# Reading an interface: a minibinder for a bacterial DUF721 protein

The target is a bacterial DUF721 domain-containing protein, possibly just one domain of it, with this sequence: MSDKPIQRVGDALERYLEKSGLTDRLAQASVIEEWPRLVGERIARVCQPESVSQDGTLFVKVSSGAWMQELQLMTPEILERLRAEGKKINRIMWRAA

The binder is a 94-residue miniprotein that starts as: DEDLDSDELKYLIMLKRKLKKLKEFDFEVLIEVAKEVYKKFIKAKKKKKKISKGKSKKYVILILKFLRNILKEAGIDSEEILEKLEEYFEEFFN

Predicted structure:
């Protein structure tokens, strides 16, 4: 039986997230909140992520149809950035508004 | 378990970010931070009319589950401690 002092809340939180498999799921979902930082203000102005599936598909609504082809061409670059941030996103589905 | 929707995930992200900043393990501080996250999240959803009055309780239940699991990872799983957490939770419902 351990009667040791309780560790920092952040450490216990990190352990729980790792054991439960939530670390990757929350990283995926955080893309929605962090979108402007991840893709820049120009891109964030013309599209908004709406959801991310557990298999790593990011669904993004495009509000400016003129940007649709440009965003599709930028997909590999955006995915590389998301992967570098540990977001576990495998593909982007761009949807017209 | 794996059926968390996007709003629940956003809620847990807010909670994670606030809890990650805590340096000392203190039940009162833990509960106070959790209440702050809940109130902020619910206020934002009500402003966008994305939640009816009767459905906010699932987010309270979710936060309690999250806190219980964090406590268990810290080695706090005695029945007495878990009952104390529920007491803090009851005050949270006010």
């Amino acid at each position: 039986m351990s009667d040791k002092p309780i560790q920092r809340v952040g450490d216990a939180l990190e352990r729980y997230l790792e054991k439960s498999g939530l670390t990757d799921r929350l990283a995926q979902a955080s893309v929605i909140e962090e979108w402007p930082r991840l893709v820049g203000e120009r891109i964030a102005r013309v599209c908004q992520p709406e959801s991310v599936s557990q298999d790593g598909t990011l669904f993004v609504k495009v509000s400016s149809g003129a940007w649709m082809q440009e965003l599709q061409l930028m997909t590999p670059e955006i995915l590389e950035r998301l992967r570098a941030e540990g977001k576990k996103i495998n593909r982007i589905m761009w949807r017209a508004a | 378990d794996e059926d968390l929707d996007s709003d629940e995930l956003k809620y847990l992200i807010m909670l994670k970010r606030k809890l990650k900043k805590l340096k000392e393990f203190d039940f009162e501080v833990l509960i106070e931070v959790a209440k702050e996250v809940y109130k902020k999240f619910i206020k934002a959803k009500k402003k966008k009319k994305k939640i009816s009055k009767g459905k906010s309780k699932k987010y309270v239940i979710l936060i309690l589950k999250f806190l219980r699991n964090i406590l268990k990872e810290a080695g706090i799983d005695s029945e007495e401690i878990l009952e104390k957490l529920e007491e803090y939770f009851e005050e949270f419902f006010n």

The site is largely helical. Target V9, L13, Y16 and L17 offer a hydrophobic surface, met by binder K16, L22, F25, F66, N69 and I70. Further along, target L26 and A29 lie against binder L9 and I13. Charges border these patches: binder E73 pairs with target K19, and binder R17 with target E33 and E34.

All structures and binding effects here are computed rather than measured, so they may be mistaken. Each round mutates the best design so far.

## Round 1: E73I

Should we keep or toss E73I, as far as binding goes? Either would do, since predicted binding is about the same.

Binder E73, in helix 3, lies against target A12, R15 and Y16 and forms a salt bridge with K19. Isoleucine loses K19 but keeps the others. Elsewhere, binder K23 gains a backbone hydrogen bond with target V9, and a few nonpolar contacts shift. The salt bridge may be dispensable, or these changes may offset its loss. The starting design stays.

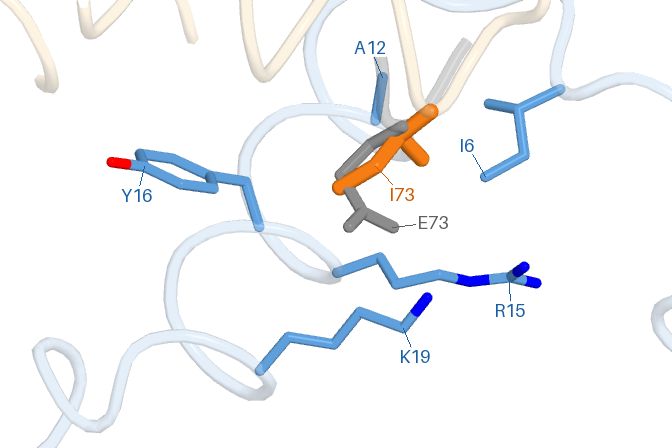
E73I near target A12, R15, Y16 and K19, with the old side chain in gray, the new one in orange and target residues in blue. Throughout, dashed lines are the polar contacts of just the one model drawn; a bond that most other predictions lack is treated as absent in the text.

## Round 2: K16L

Does the K16L variant hold the target more tightly? Seemingly not; its predicted grip is far looser.

Binder K16, in helix 1, rests on target L13 and L17, so leucine looks like a natural fit. Yet the variant cannot be placed reliably on the target, leaving no contacts to compare. Lysine offers a long, flexible hydrocarbon stem with a charged tip, and this spot may need that combination. K16 stays.

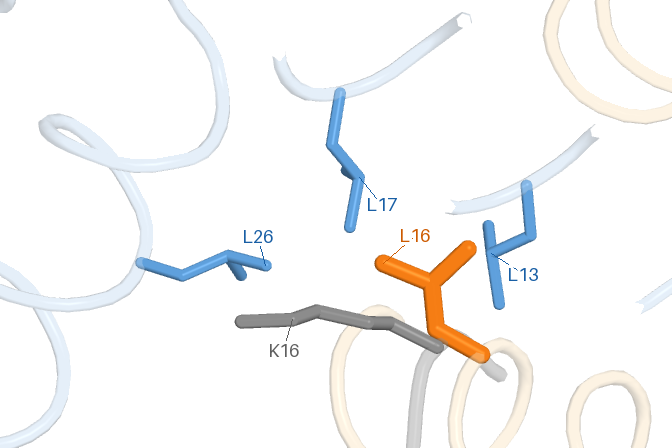
K16L beside target L13, L17 and L26.

## Round 3: N69L

Does N69L cost the binder affinity? Yes, predicted affinity falls.

Binder N69, in helix 3, sits against target Y16, and so does the leucine that replaces it. The contacts therefore don't explain the drop, though they show that more hydrophobicity beside an aromatic ring is no guarantee of a gain. N69 stays.

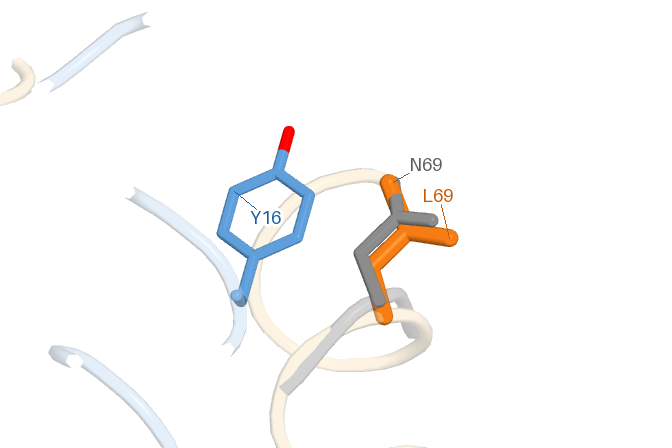
N69L next to target Y16.

## Round 4: L19F

What does L19F do to affinity? It has no discernible effect in the prediction.

Binder L19, in helix 1, only grazes target V9, G10 and L13. Phenylalanine settles against V9, while binder K23 and L30 also gain contact with that valine. Meanwhile, binder K16 loses target L13 and binder F66 loses target L17. The ring seems to trade one set of contacts for another, and it is not carried forward.

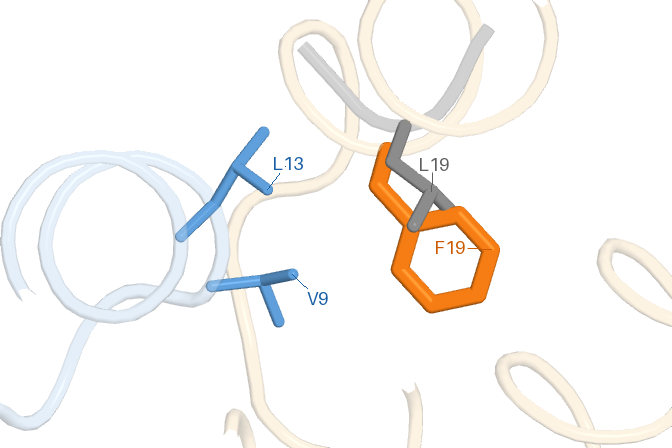
L19F with target V9 and L13.

## Round 5: S6T

Is S6T one to keep or to toss? Keep it, as predicted binding improves.

Binder S6, in helix 1, has no consistent contact with the target. Threonine lightly brushes target I32 and the strand residues E50 and S51. It retains the hydroxyl and adds a methyl group, which may fill a little space at this edge, although such faint contacts are only a partial explanation. This becomes the best design so far.

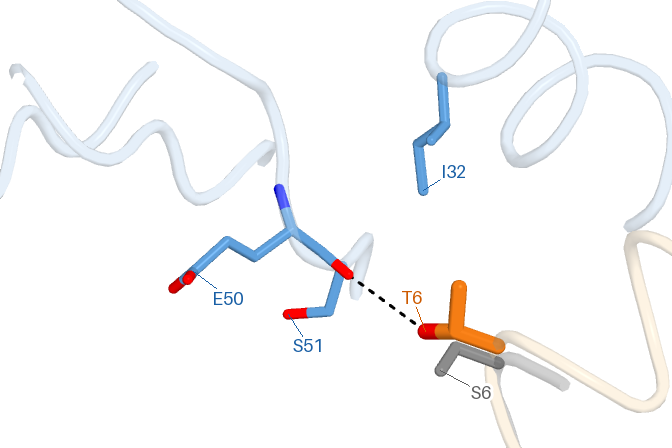
S6T near target I32, E50 and S51.

## Round 6: D1E, R17Q and L19Q

Do D1E, R17Q and L19Q together tighten the hold? Apparently not; the modelled hold weakens.

At the binder's N-terminus, E1 gains a backbone hydrogen bond with target S20, which D1 only skims. Binder Q19 adds hydrogen bonds to target E14 and the backbone of G10. But neutral Q17 gives up arginine's salt bridge with target E34, binder K20 loses its bridge with E14, and binder F25 leaves target Q7 and R8.

The new hydrogen bonds may not repay the lost charge pairs, though no single mutation can be blamed. All three are dropped.

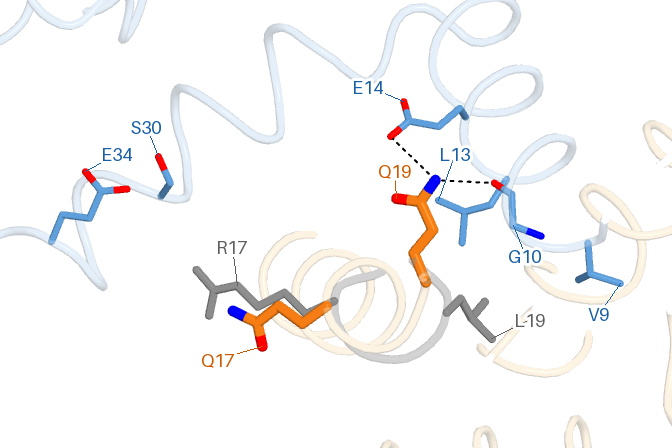
L19Q and R17Q with target V9, G10, L13, E14, S30 and E34.

## Round 7: T6S, V60A and A74G

Is affinity lost with T6S, V60A and A74G? Yes, computed affinity declines.

Returning to serine at binder position 6 removes the light touch on target I32. In helix 3, position 60 stays clear of the target, and G74, like alanine, only skirts target I6 and A12, now also brushing P5.

The result agrees with round 5's preference for threonine. Glycine also tends to destabilize helices, and V60A could affect the binder's own packing, so the cause may be shared. The set is discarded.

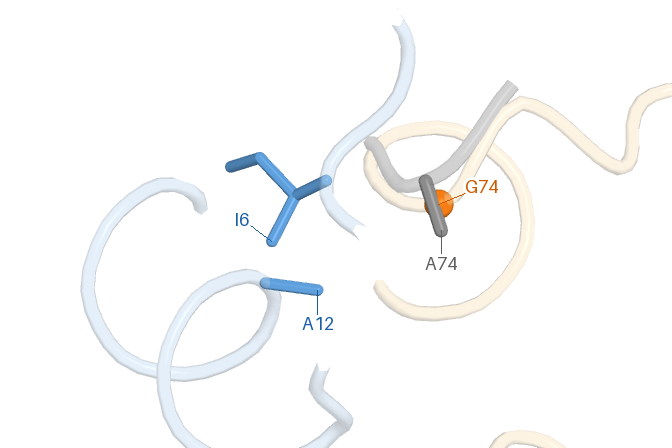
A74G beside target I6 and A12.

## Round 8: L9R, K20R and A74L

How does affinity respond to L9R, K20R and A74L? It is predicted to fall sharply.

Binder L9, in helix 1, lies against target R25 and A29. Arginine touches L26 and A29 and hydrogen-bonds to the backbone of V52, but brings a charge to a largely nonpolar patch. Binder R20 keeps lysine's salt bridge with target E14 while losing L13. Binder L74 presses on target A12, and binder F25 loses Q7, R8 and A12.

Misplaced charge and crowding near target A12 are both plausible causes. None of these mutations is kept.

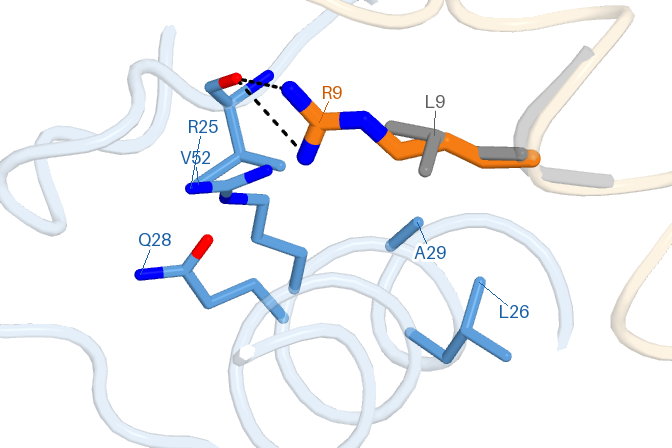
L9R among target R25, L26, Q28, A29 and V52.

## Round 9: L12N

Would you keep or toss L12N? Toss it; predicted binding is far worse.

Binder L12, in helix 1, makes only slight contact with target L26. Asparagine makes firmer contact, yet the salt bridge between binder K20 and target E14 disappears. A polar amide is a poor partner for leucine, and asparagine is less suited to helices, either of which could explain the loss. Closer contact need not be favorable contact, and L12 stays.

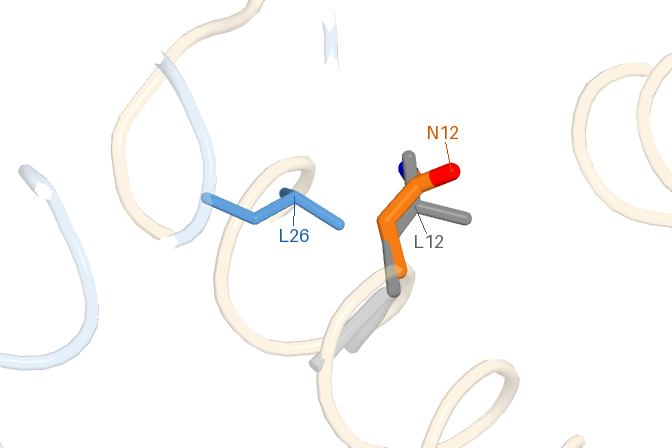
L12N next to target L26.

## Round 10: N69W

Does the N69W variant cling more tightly? It seems not; the predicted grip loosens greatly.

Tryptophan meets target Y16, as asparagine does. However, nearby binder E73 loses target R15 and Y16, and binder F25 loses A12. New contacts from binder L4 and L19 evidently don't compensate. The large ring may displace its neighbors. Together with N69L, this suggests that position 69 prefers a small polar residue, so asparagine remains.

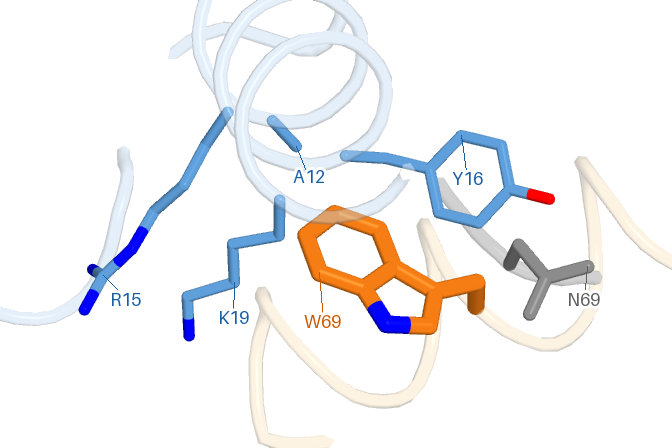
N69W with target A12, R15, Y16 and K19.

## Round 11: K65Q, N69Q, I70F and A74I

Do K65Q, N69Q, I70F and A74I sacrifice affinity? Yes, a great deal in the prediction.

All four lie in binder helix 3. Q65 loses lysine's faint contact with target Y16, while Q69 stays against that ring. F70 adds target V9 to the A12 and L13 that isoleucine covers, and I74 just grazes A12.

As in round 8, binder F25 loses target Q7, R8 and A12. Both rounds enlarge position 74, hinting at crowding, though neither isolates it. The mutations are set aside.

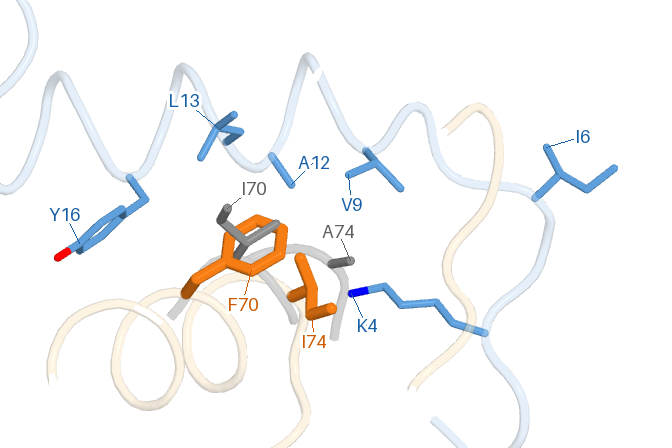
I70F and A74I near target I6, V9, A12, L13 and Y16.

## Round 12: K16W, E24T and K65Y

What is the effect of K16W, E24T and K65Y on affinity? A large decrease is predicted.

Despite its size, binder W16 keeps only target L13 and loses L17. Binder T24, in a loop, remains on the fringe of target Q7 and V9, and binder Y65 on the fringe of Y16. Since K16L alone also fares very badly, replacing that lysine is the leading suspect. Nothing is carried forward.

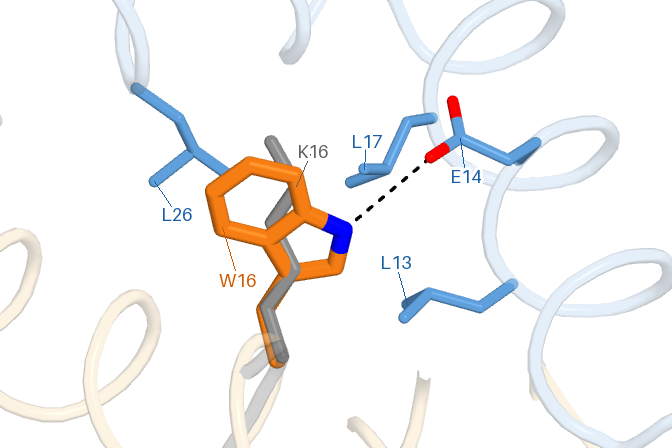
K16W beside target L13, E14, L17 and L26.

## Round 13: L12I, F66L and I70T

For binding, are L12I, F66L and I70T worth keeping? Yes, the model favors them.

Binder I12 rests on both target L17 and L26, where leucine only brushes L26. In helix 3, L66 keeps target Y16 but gives up phenylalanine's contacts with L13 and L17. T70 retains A12 and L13 and adds V9.

Elsewhere, binder T6 hydrogen-bonds to the backbone of target V52, binder L4 meets target L22, and binder L15 meets target L13. Binder K16 loses target L17, and binder K20 its bridge with E14. Smaller side chains on helix 3 may let the partners settle together differently, but the credit belongs to the group. This is now the best design so far.

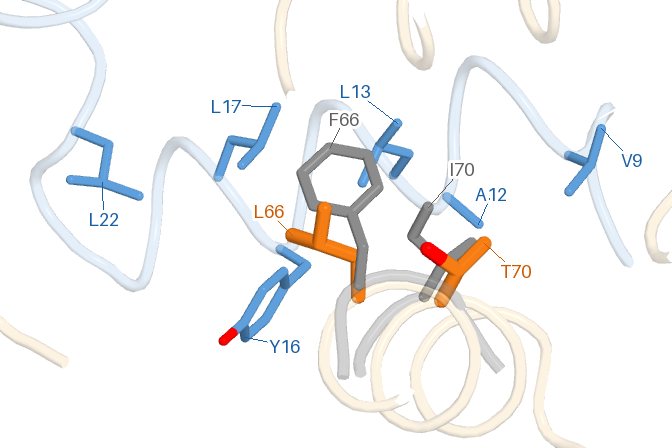
F66L and I70T with target V9, A12, L13, Y16, L17 and L22.

## Round 14: L4R, L15T and K65E

Does the binder hold on better with L4R, L15T and K65E? Seemingly not; its predicted hold is much weaker.

Binder L4, in the opening loop, leans on target L22 and makes a backbone hydrogen bond to R25. Binder L15 covers target L13, and binder K65 skims Y16. The variant has no trustworthy bound arrangement, so its contacts are unknown. Swapping two leucines that face nonpolar partners for charged or polar residues is a plausible cause, though the charge reversal at 65 may contribute. All three are rejected.

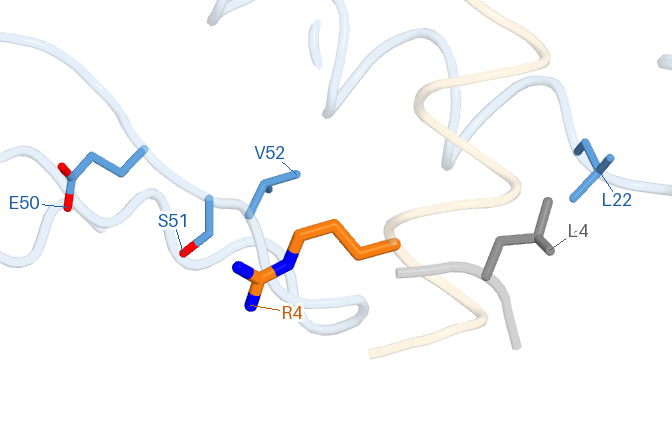
L4R near target L22, E50, S51 and V52, with the variant overlaid on the earlier design's pose.

## Round 15: L4F, T6W, K23L and A74L

Does affinity suffer with L4F, T6W, K23L and A74L? Yes, the computed loss is large.

Binder F4 keeps target L22 but loses the hydrogen bond to R25. W6 spreads over target A29, I32, S51 and V52, at the cost of threonine's bond to the V52 backbone. L23, like lysine, hardly reaches target R8, while L74 meets Q7 and A12.

Binder R17 and E73 gain polar contacts, but binder L22 and L30 lose target V9, and binder L66 loses Y16. Bulk at the edges may pry the central contacts apart. These mutations are left behind.

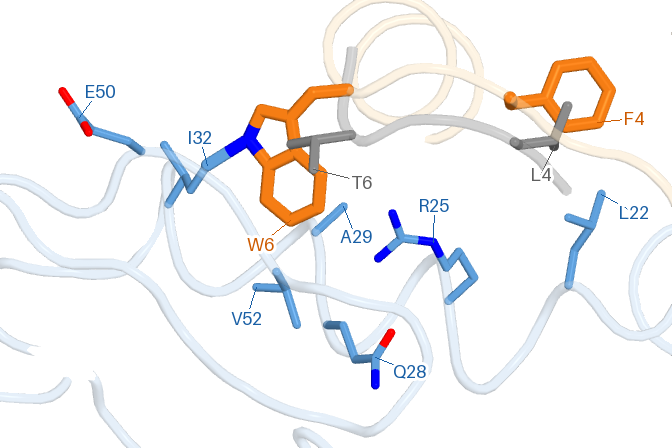
T6W and L4F with target L22, R25, Q28, A29, I32, E50 and V52.

## Round 16: I13L, K23P, A74N and L85I

How do I13L, K23P, A74N and L85I affect affinity? Predicted affinity increases.

Binder L13 keeps isoleucine's contacts with target L26, A29 and S30. P23 makes a backbone hydrogen bond to target R8, perhaps because proline stiffens the binder's loop. N74 lies against target I6 and Q7 and hydrogen-bonds to the Q7 backbone, which alanine's side chain cannot do. I85, in helix 4, stays away from the target.

Binder K20 now touches target G10 and bridges to D11 and E14, while binder K16 loses a bridge with E14. Better anchoring of the target's loop is a reasonable inference, although no mutation is tested alone. All four are kept.

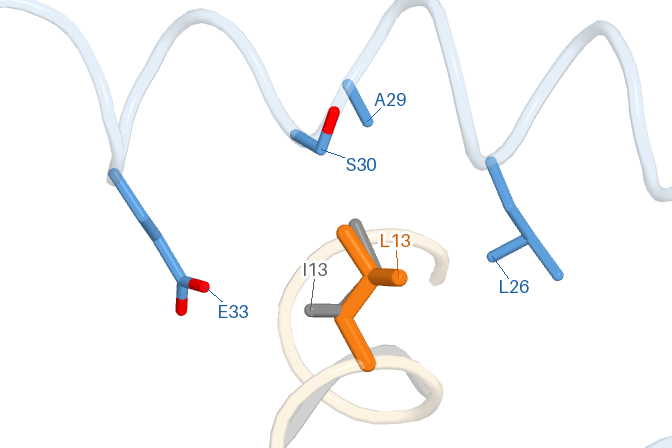
I13L beside target L26, A29, S30 and E33.

## What this target wants

The best design overall carries S6T, L12I, I13L, K23P, F66L, I70T, A74N and L85I. It is predicted to bind far better than the start, with a confidently modelled interface.

Its sequence is: DEDLDTDELKYILMLKRKLKKLPEFDFEVLIEVAKEVYKKFIKAKKKKKKISKGKSKKYVILILKLLRNTLKENGIDSEEILEKIEEYFEEFFN

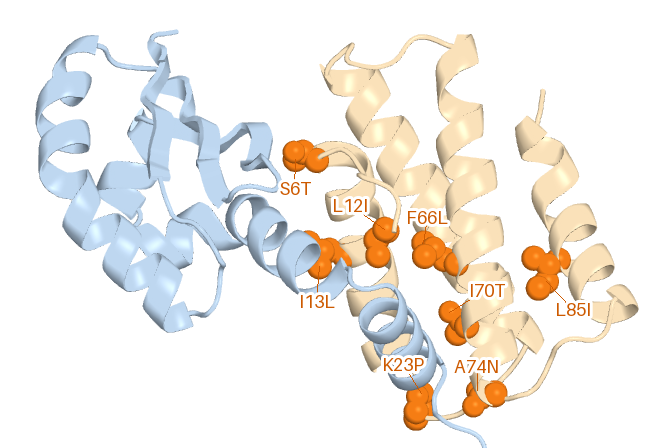
The final complex, with the target in pale blue, the binder in pale orange and side chains that differ from the start as orange spheres.

The predictions favor a center of mostly medium-sized nonpolar side chains. Binder L9, I12 and L13 cover target L26, and binder L4 meets target L22. Binder L15, L66 and T70 gather around target L13, while binder L19, L22, F25 and L30 surround target V9. Lysine is preferred at binder position 16, even against a leucine.

At the edges, they favor compact polar residues: binder T6 by the backbone of target V52, N69 against Y16, and N74 by the backbone of Q7, with P23 in the adjoining binder loop. Binder R17 and K20 supply positive charge for target E33, D11 and E14. Binder E73's salt bridge with target K19 appears optional.

The predictions argue most directly against leucine at binder position 16, asparagine at 12, and leucine or tryptophan at 69. Less certainly, because the mutations come in groups, they discourage charge at 4 and 9 and bulky hydrophobic residues at 6, 70 and 74. Throughout, a new contact needs weighing against what its neighbors lose.